The target is a YutG/PgpA domain-containing protein.

Target sequence: MINMNKKLKMSELEQKARELLEERGVTLKDIAELVYYLQSNYHENLSLEDCLYNVDRVLEKREVQNAILTGIQLDKLAEKKMLEEPLQKTIETDEGLYGVDEIIAFSIVNVYGSIGFTNYGYIDKQKPGILKRLNDKSTGECHTFLDDIVGAIAAAASSRLAHSAVHE

Starting minibinder sequence: QSPSEKLMEELVKEVRAEFEELKKNGEVSKSSSGKIMSRVYYWNDEFFADDLSVAVDLLEAVNEIIKEFQ

Structure prediction before any mutation:
């Protein structure tokens, strides 16, 4: 009996990135709901499953996996007060002029050019669903990078889906 | 106001006019909205690749029009 566990085919990097999202309170369904938010007014019969499929395709990319690992690591270190100043305060307070968190997010959407960047900018401005929760500063958690990364994954998946739908 | 912002405003007017025409013909739908949005994505890539703020404003304005007509 060949009992193939589909997770055994997934690279260690992809598996770790997915685990880190869950550990930080972000499910793939949360991200799929962001994709649905971005695209549901443009497609007849768009399903959450269609959105999730595109999220999965984005998470298979190595640059996305590395962005997740890097950003979540920096968020965790900031929560633990383990970064040197002035970086500690900059990340801890989600300082708007920092910009490195956006650069990492741009690495996720880059394949889709202006479509990817525009969808990212739009959803970052709107902050629906999980992004509203990640932006809630009252929890004491640091989501400086995670907020941008989740928005970028949703924007990339949305742009991927929009590209497919144009040919329908 | 910048040249990019002026162009963006003209494109928003064009989108609104197109939705008014669709409404007159009973043709407002997710499908027709999707065709207009595909053109908006093309405009952002063509005219606002170096001006993300304007590109986002265009997308926001068009989404507000879609909500108004749908």
């Amino acid at each position: 009996m060949i009992n193939m566990n589909k997770k055994l085919k997934m690279s260690e990097l992809e598996q770790k990135a997915r685990e880190l999202l869950e550990e930080r309170g972000v499910t793939l369904k949360d991200i799929a709901e962001l994709v649905y938010y971005l695209q549901s007014n443009y497609h007849e019969n768009l399903s959450l499953e269609d959105c999730l499929y595109n999220v999965d395709r984005v998470l298979e990319k190595r640059e996305v996996q590395n962005a997740i690992l890097t950003g979540i690591q920096l968020d965790k270190l900031a929560e633990k007060k383990m970064l040197e100043e002035p970086l500690q305060k900059t990340i801890e307070t989600d300082e708007g002029l920092y910009g490195v968190d956006e650069i990492i997010a741009f690495s996720i959407v880059n394949v889709y050019g202006s479509i990817g960047f525009t969808n990212y900018g739009y959803i970052d401005k709107q902050k629906p669903g999980i992004l509203k929760r990640l932006n809630d500063k009252s929890t004491g958690e640091c989501h400086t990078f995670l907020d941008d990364i989740v928005g970028a994954i949703a924007a990339a998946a949305s742009s991927r889906l929009a590209h497919s739908a144009v040919h329908e | 106001q910048s040249p990019s912002e002026k162009l963006m405003e003209e494109l928003v007017k064009e989108v609104r006019a197109e939705f008014e025409e669709l409404k007159k013909n009973g043709e407002v739908s997710k499908s027709s909205s999707g065709k207009i949005m595909s053109r908006v994505y093309y405009w952002n890539d063509e005219f606002f690749a170096d001006d993300l703020s304007v590109a986002v404003d265009l997308l926001e304005a068009v989404n507000e029009i879609i909500k108004e007509f749908q």

All structures and binding outcomes described here were computed, and none was measured.

## Step 1: S38→I

The substitution S38→I, in the binder's second helix, was predicted to bind far worse than the starting design. The serine had only grazed target V166, and with isoleucine the complex could not be modelled reliably. A greasy, β-branched side chain may fit poorly here, although so faint a contact does not explain the size of the loss.

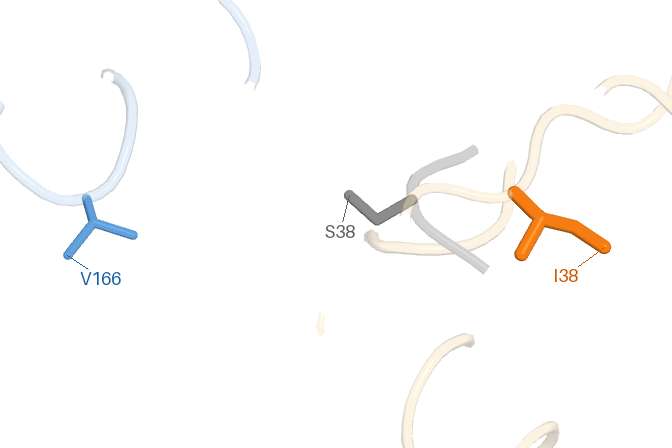
Binder S38→I near target V166, with the old side chain in gray, the new one in orange and target residues in blue. Throughout, dashed lines are the polar contacts of just the one model drawn; the discussion ignores those that don't recur across predictions.

## Step 2: L52→D

In the binder's third helix, L52→D was computed to be unfavorable. Leucine had rested against target F117, whereas aspartate found no lasting partner, and binder N63 also lost its hydrogen bond to target Y122. A short, charged side chain is probably a poor substitute for hydrocarbon against a phenyl ring. The starting design stayed ahead.

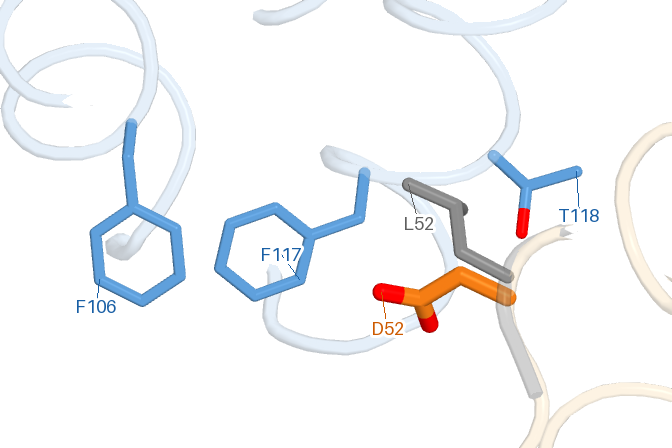
Binder L52→D with target F106, F117 and T118.

## Step 3: N44→I

With N44→I in helix 2, the binder was predicted to bind better, and this became the best design so far. Asparagine had hardly reached target S114 and T118, but isoleucine settled against both. Neighboring binder D45 gave up its hydrogen bond and packing with S114, a cost that the new packing apparently outweighed. Serine and threonine are polar, but their carbon atoms still offer a surface for an aliphatic side chain.

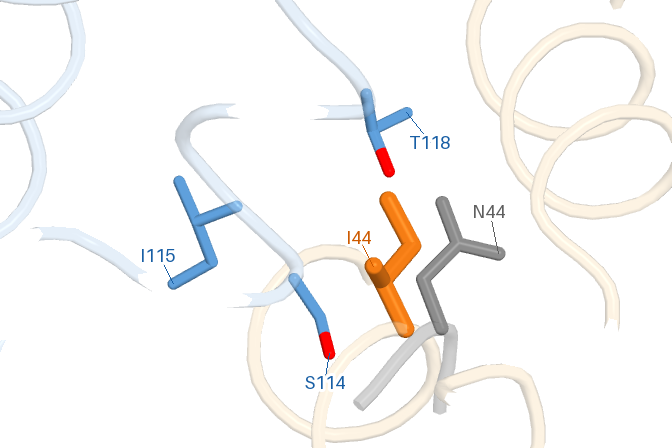
Binder N44→I with target S114, I115 and T118.

## Step 4: N63→W

N63→W, in helix 3, was far inferior by the score to the best design so far and was dropped. The asparagine had lain against target Y122 and hydrogen-bonded to it. With tryptophan there was no dependable binding arrangement, plausibly because the large indole could not fit where the compact amide had sat.

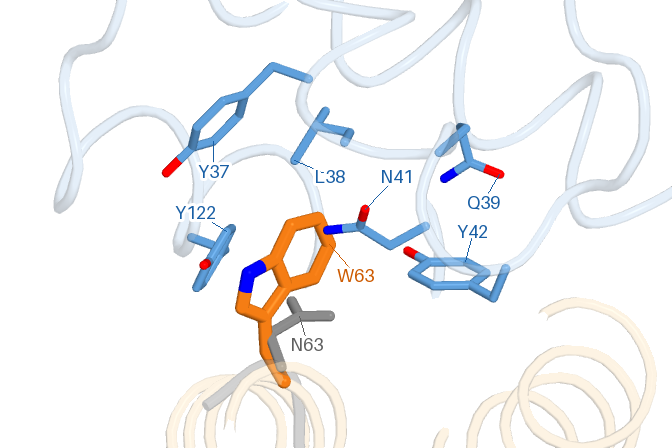
Binder N63→W among target Y37, L38, Q39, N41, Y42 and Y122.

## Step 5: N63→S

Serine at the same position, N63→S, was predicted to bind worse, so asparagine stayed. The serine only brushed target Y122, with neither the hydrogen bond nor the packing, and the backbone hydrogen bond from binder K30 to target E44 disappeared too. Serine can form hydrogen bonds, but here it was probably too short.

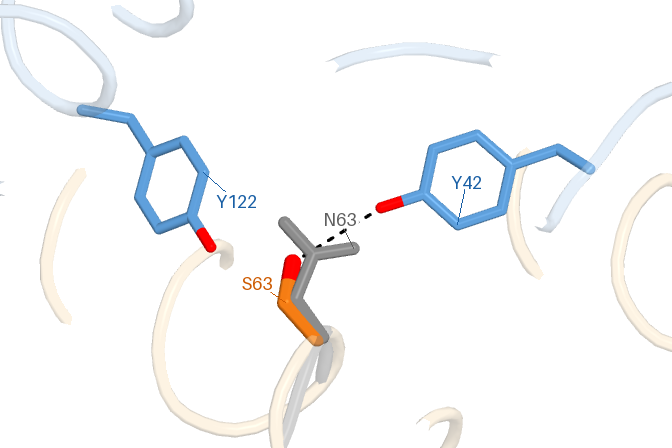
Binder N63→S with target Y42 and Y122.

## Step 6: N63→Y

The substitution N63→Y was computed to be unfavorable and was not kept. The tyrosine lay against target Y42 and Y122 and hydrogen-bonded to Y42 and the backbone of target L38. However, the bond to Y122 was gone, and target E44 lost both its backbone bond with binder K30 and its packing with binder S31. Taken together, the variants suggest that asparagine had the right length and polarity to engage Y122 without unsettling the rest of the interface.

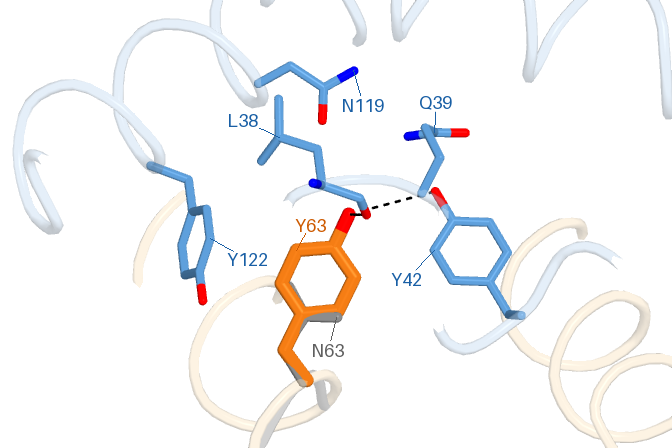
Binder N63→Y with target L38, Q39, Y42, N119 and Y122.

## Step 7: I44→W

Back in helix 2, I44→W was predicted to bind far worse, and isoleucine was retained. Its fit against target S114 and T118 gave way to a complex that could not be placed with any certainty. The site seems to reward a medium-sized hydrophobic side chain while lacking room for an indole.

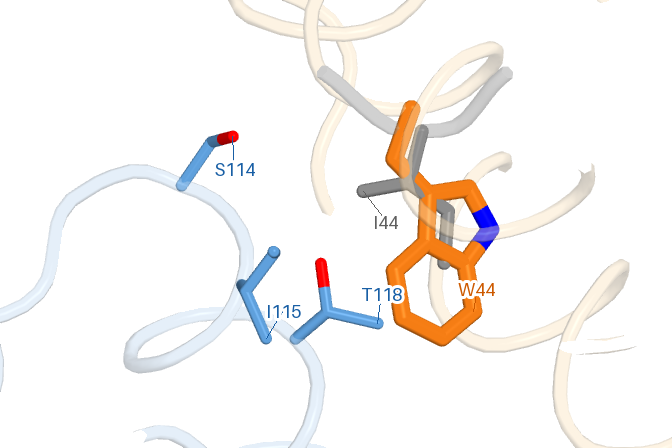
Binder I44→W with target S114, I115 and T118.

## Step 8: A49→V and E60→L

Together, A49→V in a binder loop and E60→L in helix 3 were computed to be strongly unfavorable, and both were discarded. Valine, like alanine, merely skimmed target S114. Leucine at 60 lay against target Y122 and Q126 but could not reproduce the glutamate's salt bridge to target K125 or its hydrogen bond to Q126.

Binder L52 gained packing with target S114, binder V56 traded Y122 for K125, and binder N63 lost its bond to Y122. Removing the carboxylate is the likelier cause of the decline, but neither substitution was tested alone.

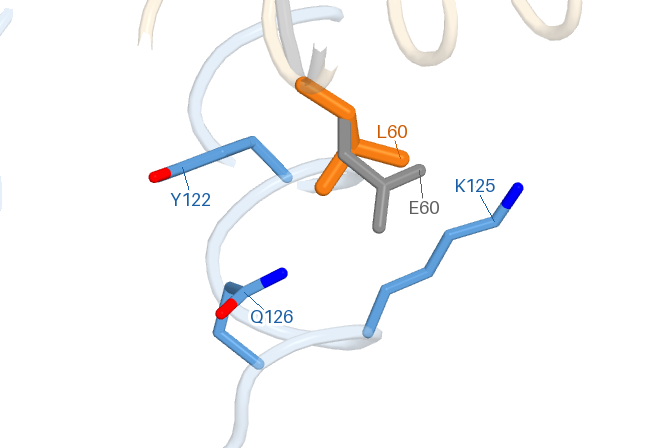
Binder E60→L with target Y122, K125 and Q126.

## Step 9: S33→L

By the score, S33→L in helix 2 was inferior, and it was set aside. Serine had been at the fringe of target N41, and leucine made only glancing contact with N41 and target Y42. Meanwhile, target E44 lost its backbone bond with binder K30 and its packing with binder S31. The added hydrophobic bulk may have disturbed these neighbors while earning little itself.

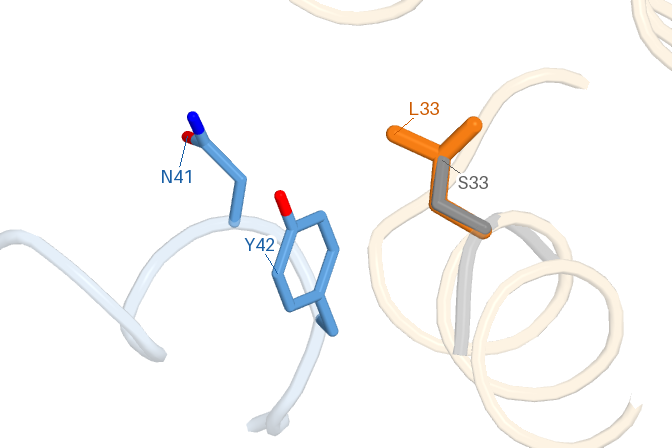
Binder S33→L with target N41 and Y42.

## Step 10: D57→S

Predicted binding was essentially unchanged by D57→S in helix 3, so the best design so far kept its aspartate. The salt bridge to target K125 vanished, and serine made no persistent contact in its place. That bridge was apparently dispensable, perhaps because binder E60 also paired with the lysine.

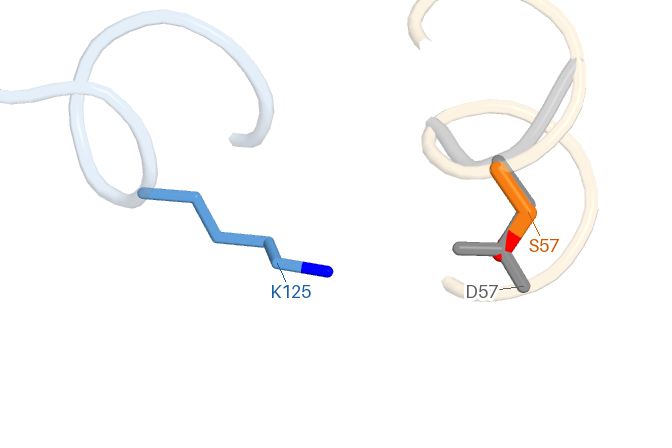
Binder D57→S with target K125.

## Step 11: S38→N

S38→N, in helix 2, was computed to be about neutral and was not adopted. Asparagine made fuller contact with target V166 than serine had, to no evident benefit. Since this larger residue was tolerated, the trouble with isoleucine may have lain in its branching or hydrophobicity rather than size alone.

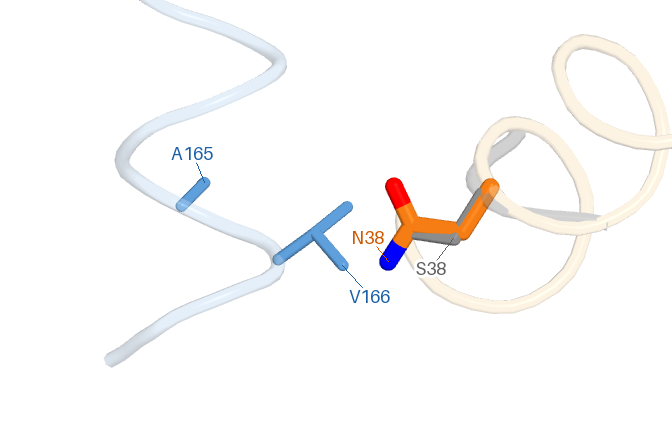
Binder S38→N with target A165 and V166.

## Step 12: D45→E and I66→L

A design combining D45→E in helix 2 with I66→L in helix 3 was predicted to bind worse, and neither went forward. Position 45 exchanged a faint contact with target S114 for packing against target I115. Leucine at 66 kept isoleucine's contact with target Y42 but not with target N41, and the backbone bond between binder K30 and target E44 was lost. Both substitutions preserved chemistry while altering shape, and either could have been responsible.

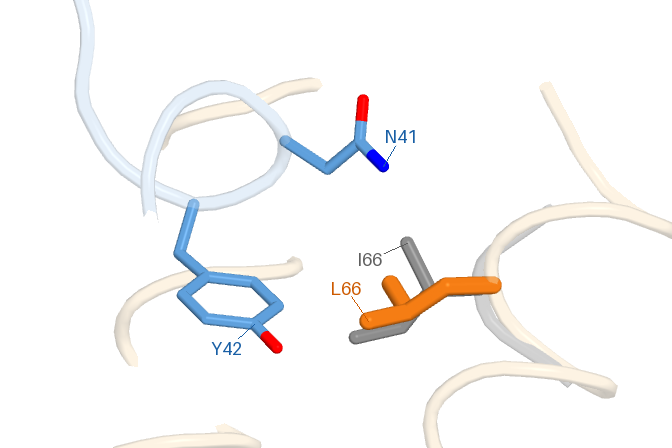
Binder I66→L with target N41 and Y42.

## Step 13: D45→N

The score was much the same after D45→N, and aspartate remained. Both residues made only marginal contact with target S114. Because asparagine has nearly the shape of aspartate without its charge, that charge probably contributed little in this design.

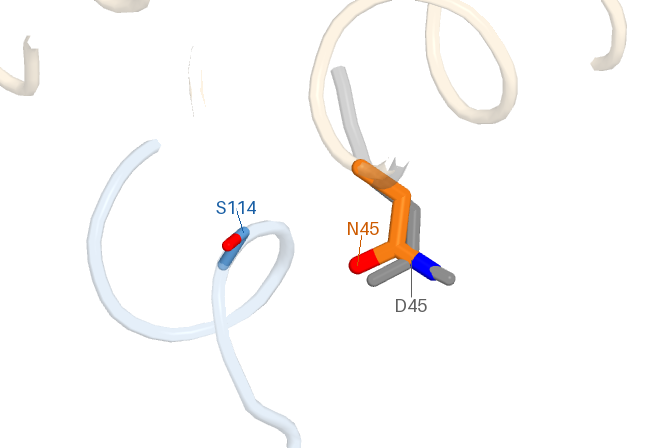
Binder D45→N with target S114.

## Step 14: K30→N

Near the start of helix 2, K30→N was computed to be favorable, giving a new best design so far that also carried I44. Asparagine kept the lysine's hydrogen bond to the backbone of target S40, its backbone bond to target E44 and its packing with target N41, H43 and E44. It no longer lay against S40, but it added a hydrogen bond to the backbone of H43, and binder S29 gained one to E44.

A short amide can both donate and accept hydrogen bonds, and it probably suited the backbone at this helix-to-loop junction of the target better than a long, flexible lysine.

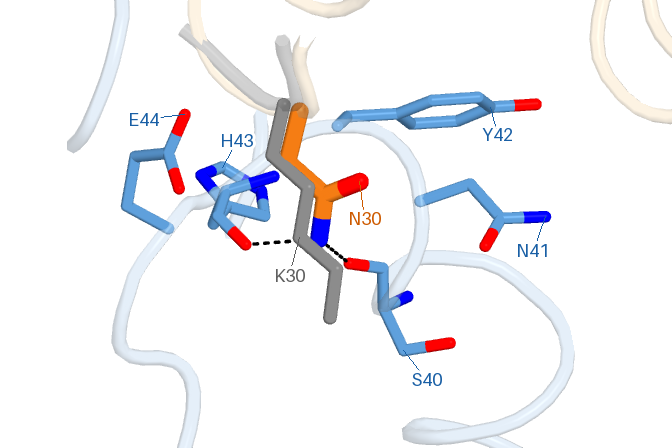
Binder K30→N with target S40, N41, Y42, H43 and E44.

## Step 15: V56→Q

V56→Q, in helix 3, was predicted to bind far worse and was rejected. Valine had nestled among target T118, G121 and Y122, while glutamine touched only G121. Binder L52 shifted from target T118 to S114, binder D57 lost its salt bridge to target K125, and binder E60 lost its hydrogen bond to target Q126. Glycine leaves a shallow hollow on a helix, which valine presumably filled; the longer, polar glutamine seems to have displaced the surrounding contacts.

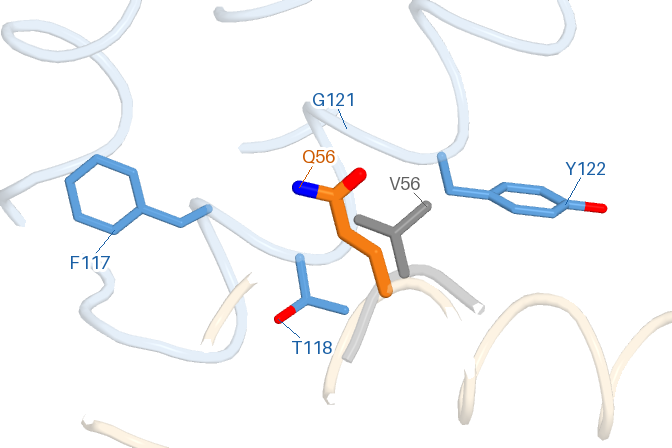
Binder V56→Q with target F117, T118, G121 and Y122.

## Step 16: S33→N and L58→F

The pair S33→N in helix 2 and L58→F in helix 3 was superior by the score, and both were kept. Where serine had only skirted target N41, asparagine hydrogen-bonded to its backbone, something leucine's side chain could not have done. Neither residue at 58 made sustained contact with the target. Binder D45 regained its hydrogen bond to target S114, while binder L52 lost its packing with target T118.

The new backbone bond is an attractive explanation, but F58 could have acted through the binder's own fold, and their effects were not separated.

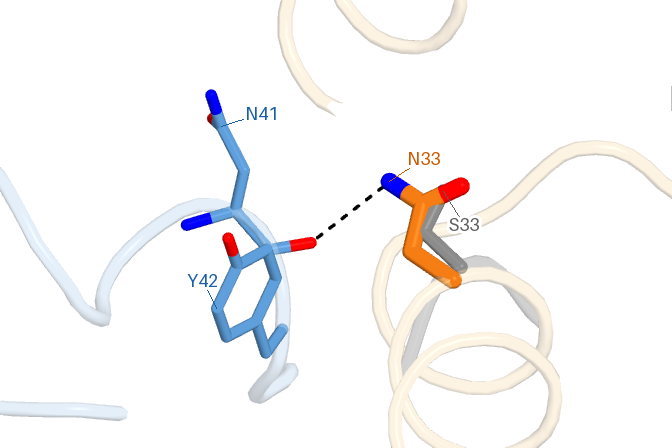
Binder S33→N with target N41 and Y42.

## The final design and what the target wants

The best design overall carried K30→N, S33→N, N44→I and L58→F. It was predicted to bind far better than the starting design, with a confidently modelled interface.

Final sequence: QSPSEKLMEELVKEVRAEFEELKKNGEVSNSSNGKIMSRVYYWIDEFFADDLSVAVDFLEAVNEIIKEFQ

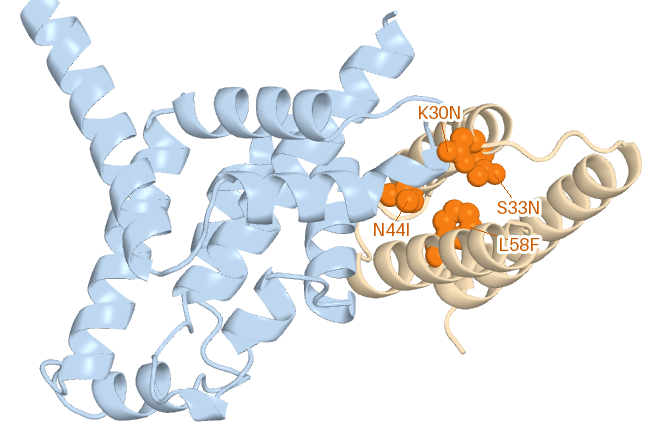
The final complex, with the target in pale blue, the binder in pale orange and the side chains that differ from the start as orange spheres.

Along the target helix bearing S114, F117, T118, G121 and Y122, the predictions favor modestly sized aliphatic side chains: binder I44, L52 and V56. Binder A55 and L59 also covered this surface, while binder M37 met target Y42 and binder Y41 met target Q39, I115 and A162, though these positions were never varied.

Around target S40 to E44, the predictions favor short polar residues that hydrogen-bond to the backbone, namely binder N30 and, less certainly, N33, with binder S29 and S31 holding target E44. Asparagine was the preferred residue at binder 63, bonding to target Y42 and Y122. Binder E60, facing target K125 and Q126, and binder I66, against target N41 and Y42, look worth keeping, although each was changed only in a pair. The charges on binder D45 and D57 each appeared optional.

The predictions argue against tryptophan at binder 44 or 63, serine or tyrosine at 63, aspartate at 52, glutamine at 56, leucine at 33 and isoleucine at 38. They favor side chains sized to their site, whose new contacts leave the hydrogen bonds to target E44 and Y122 intact.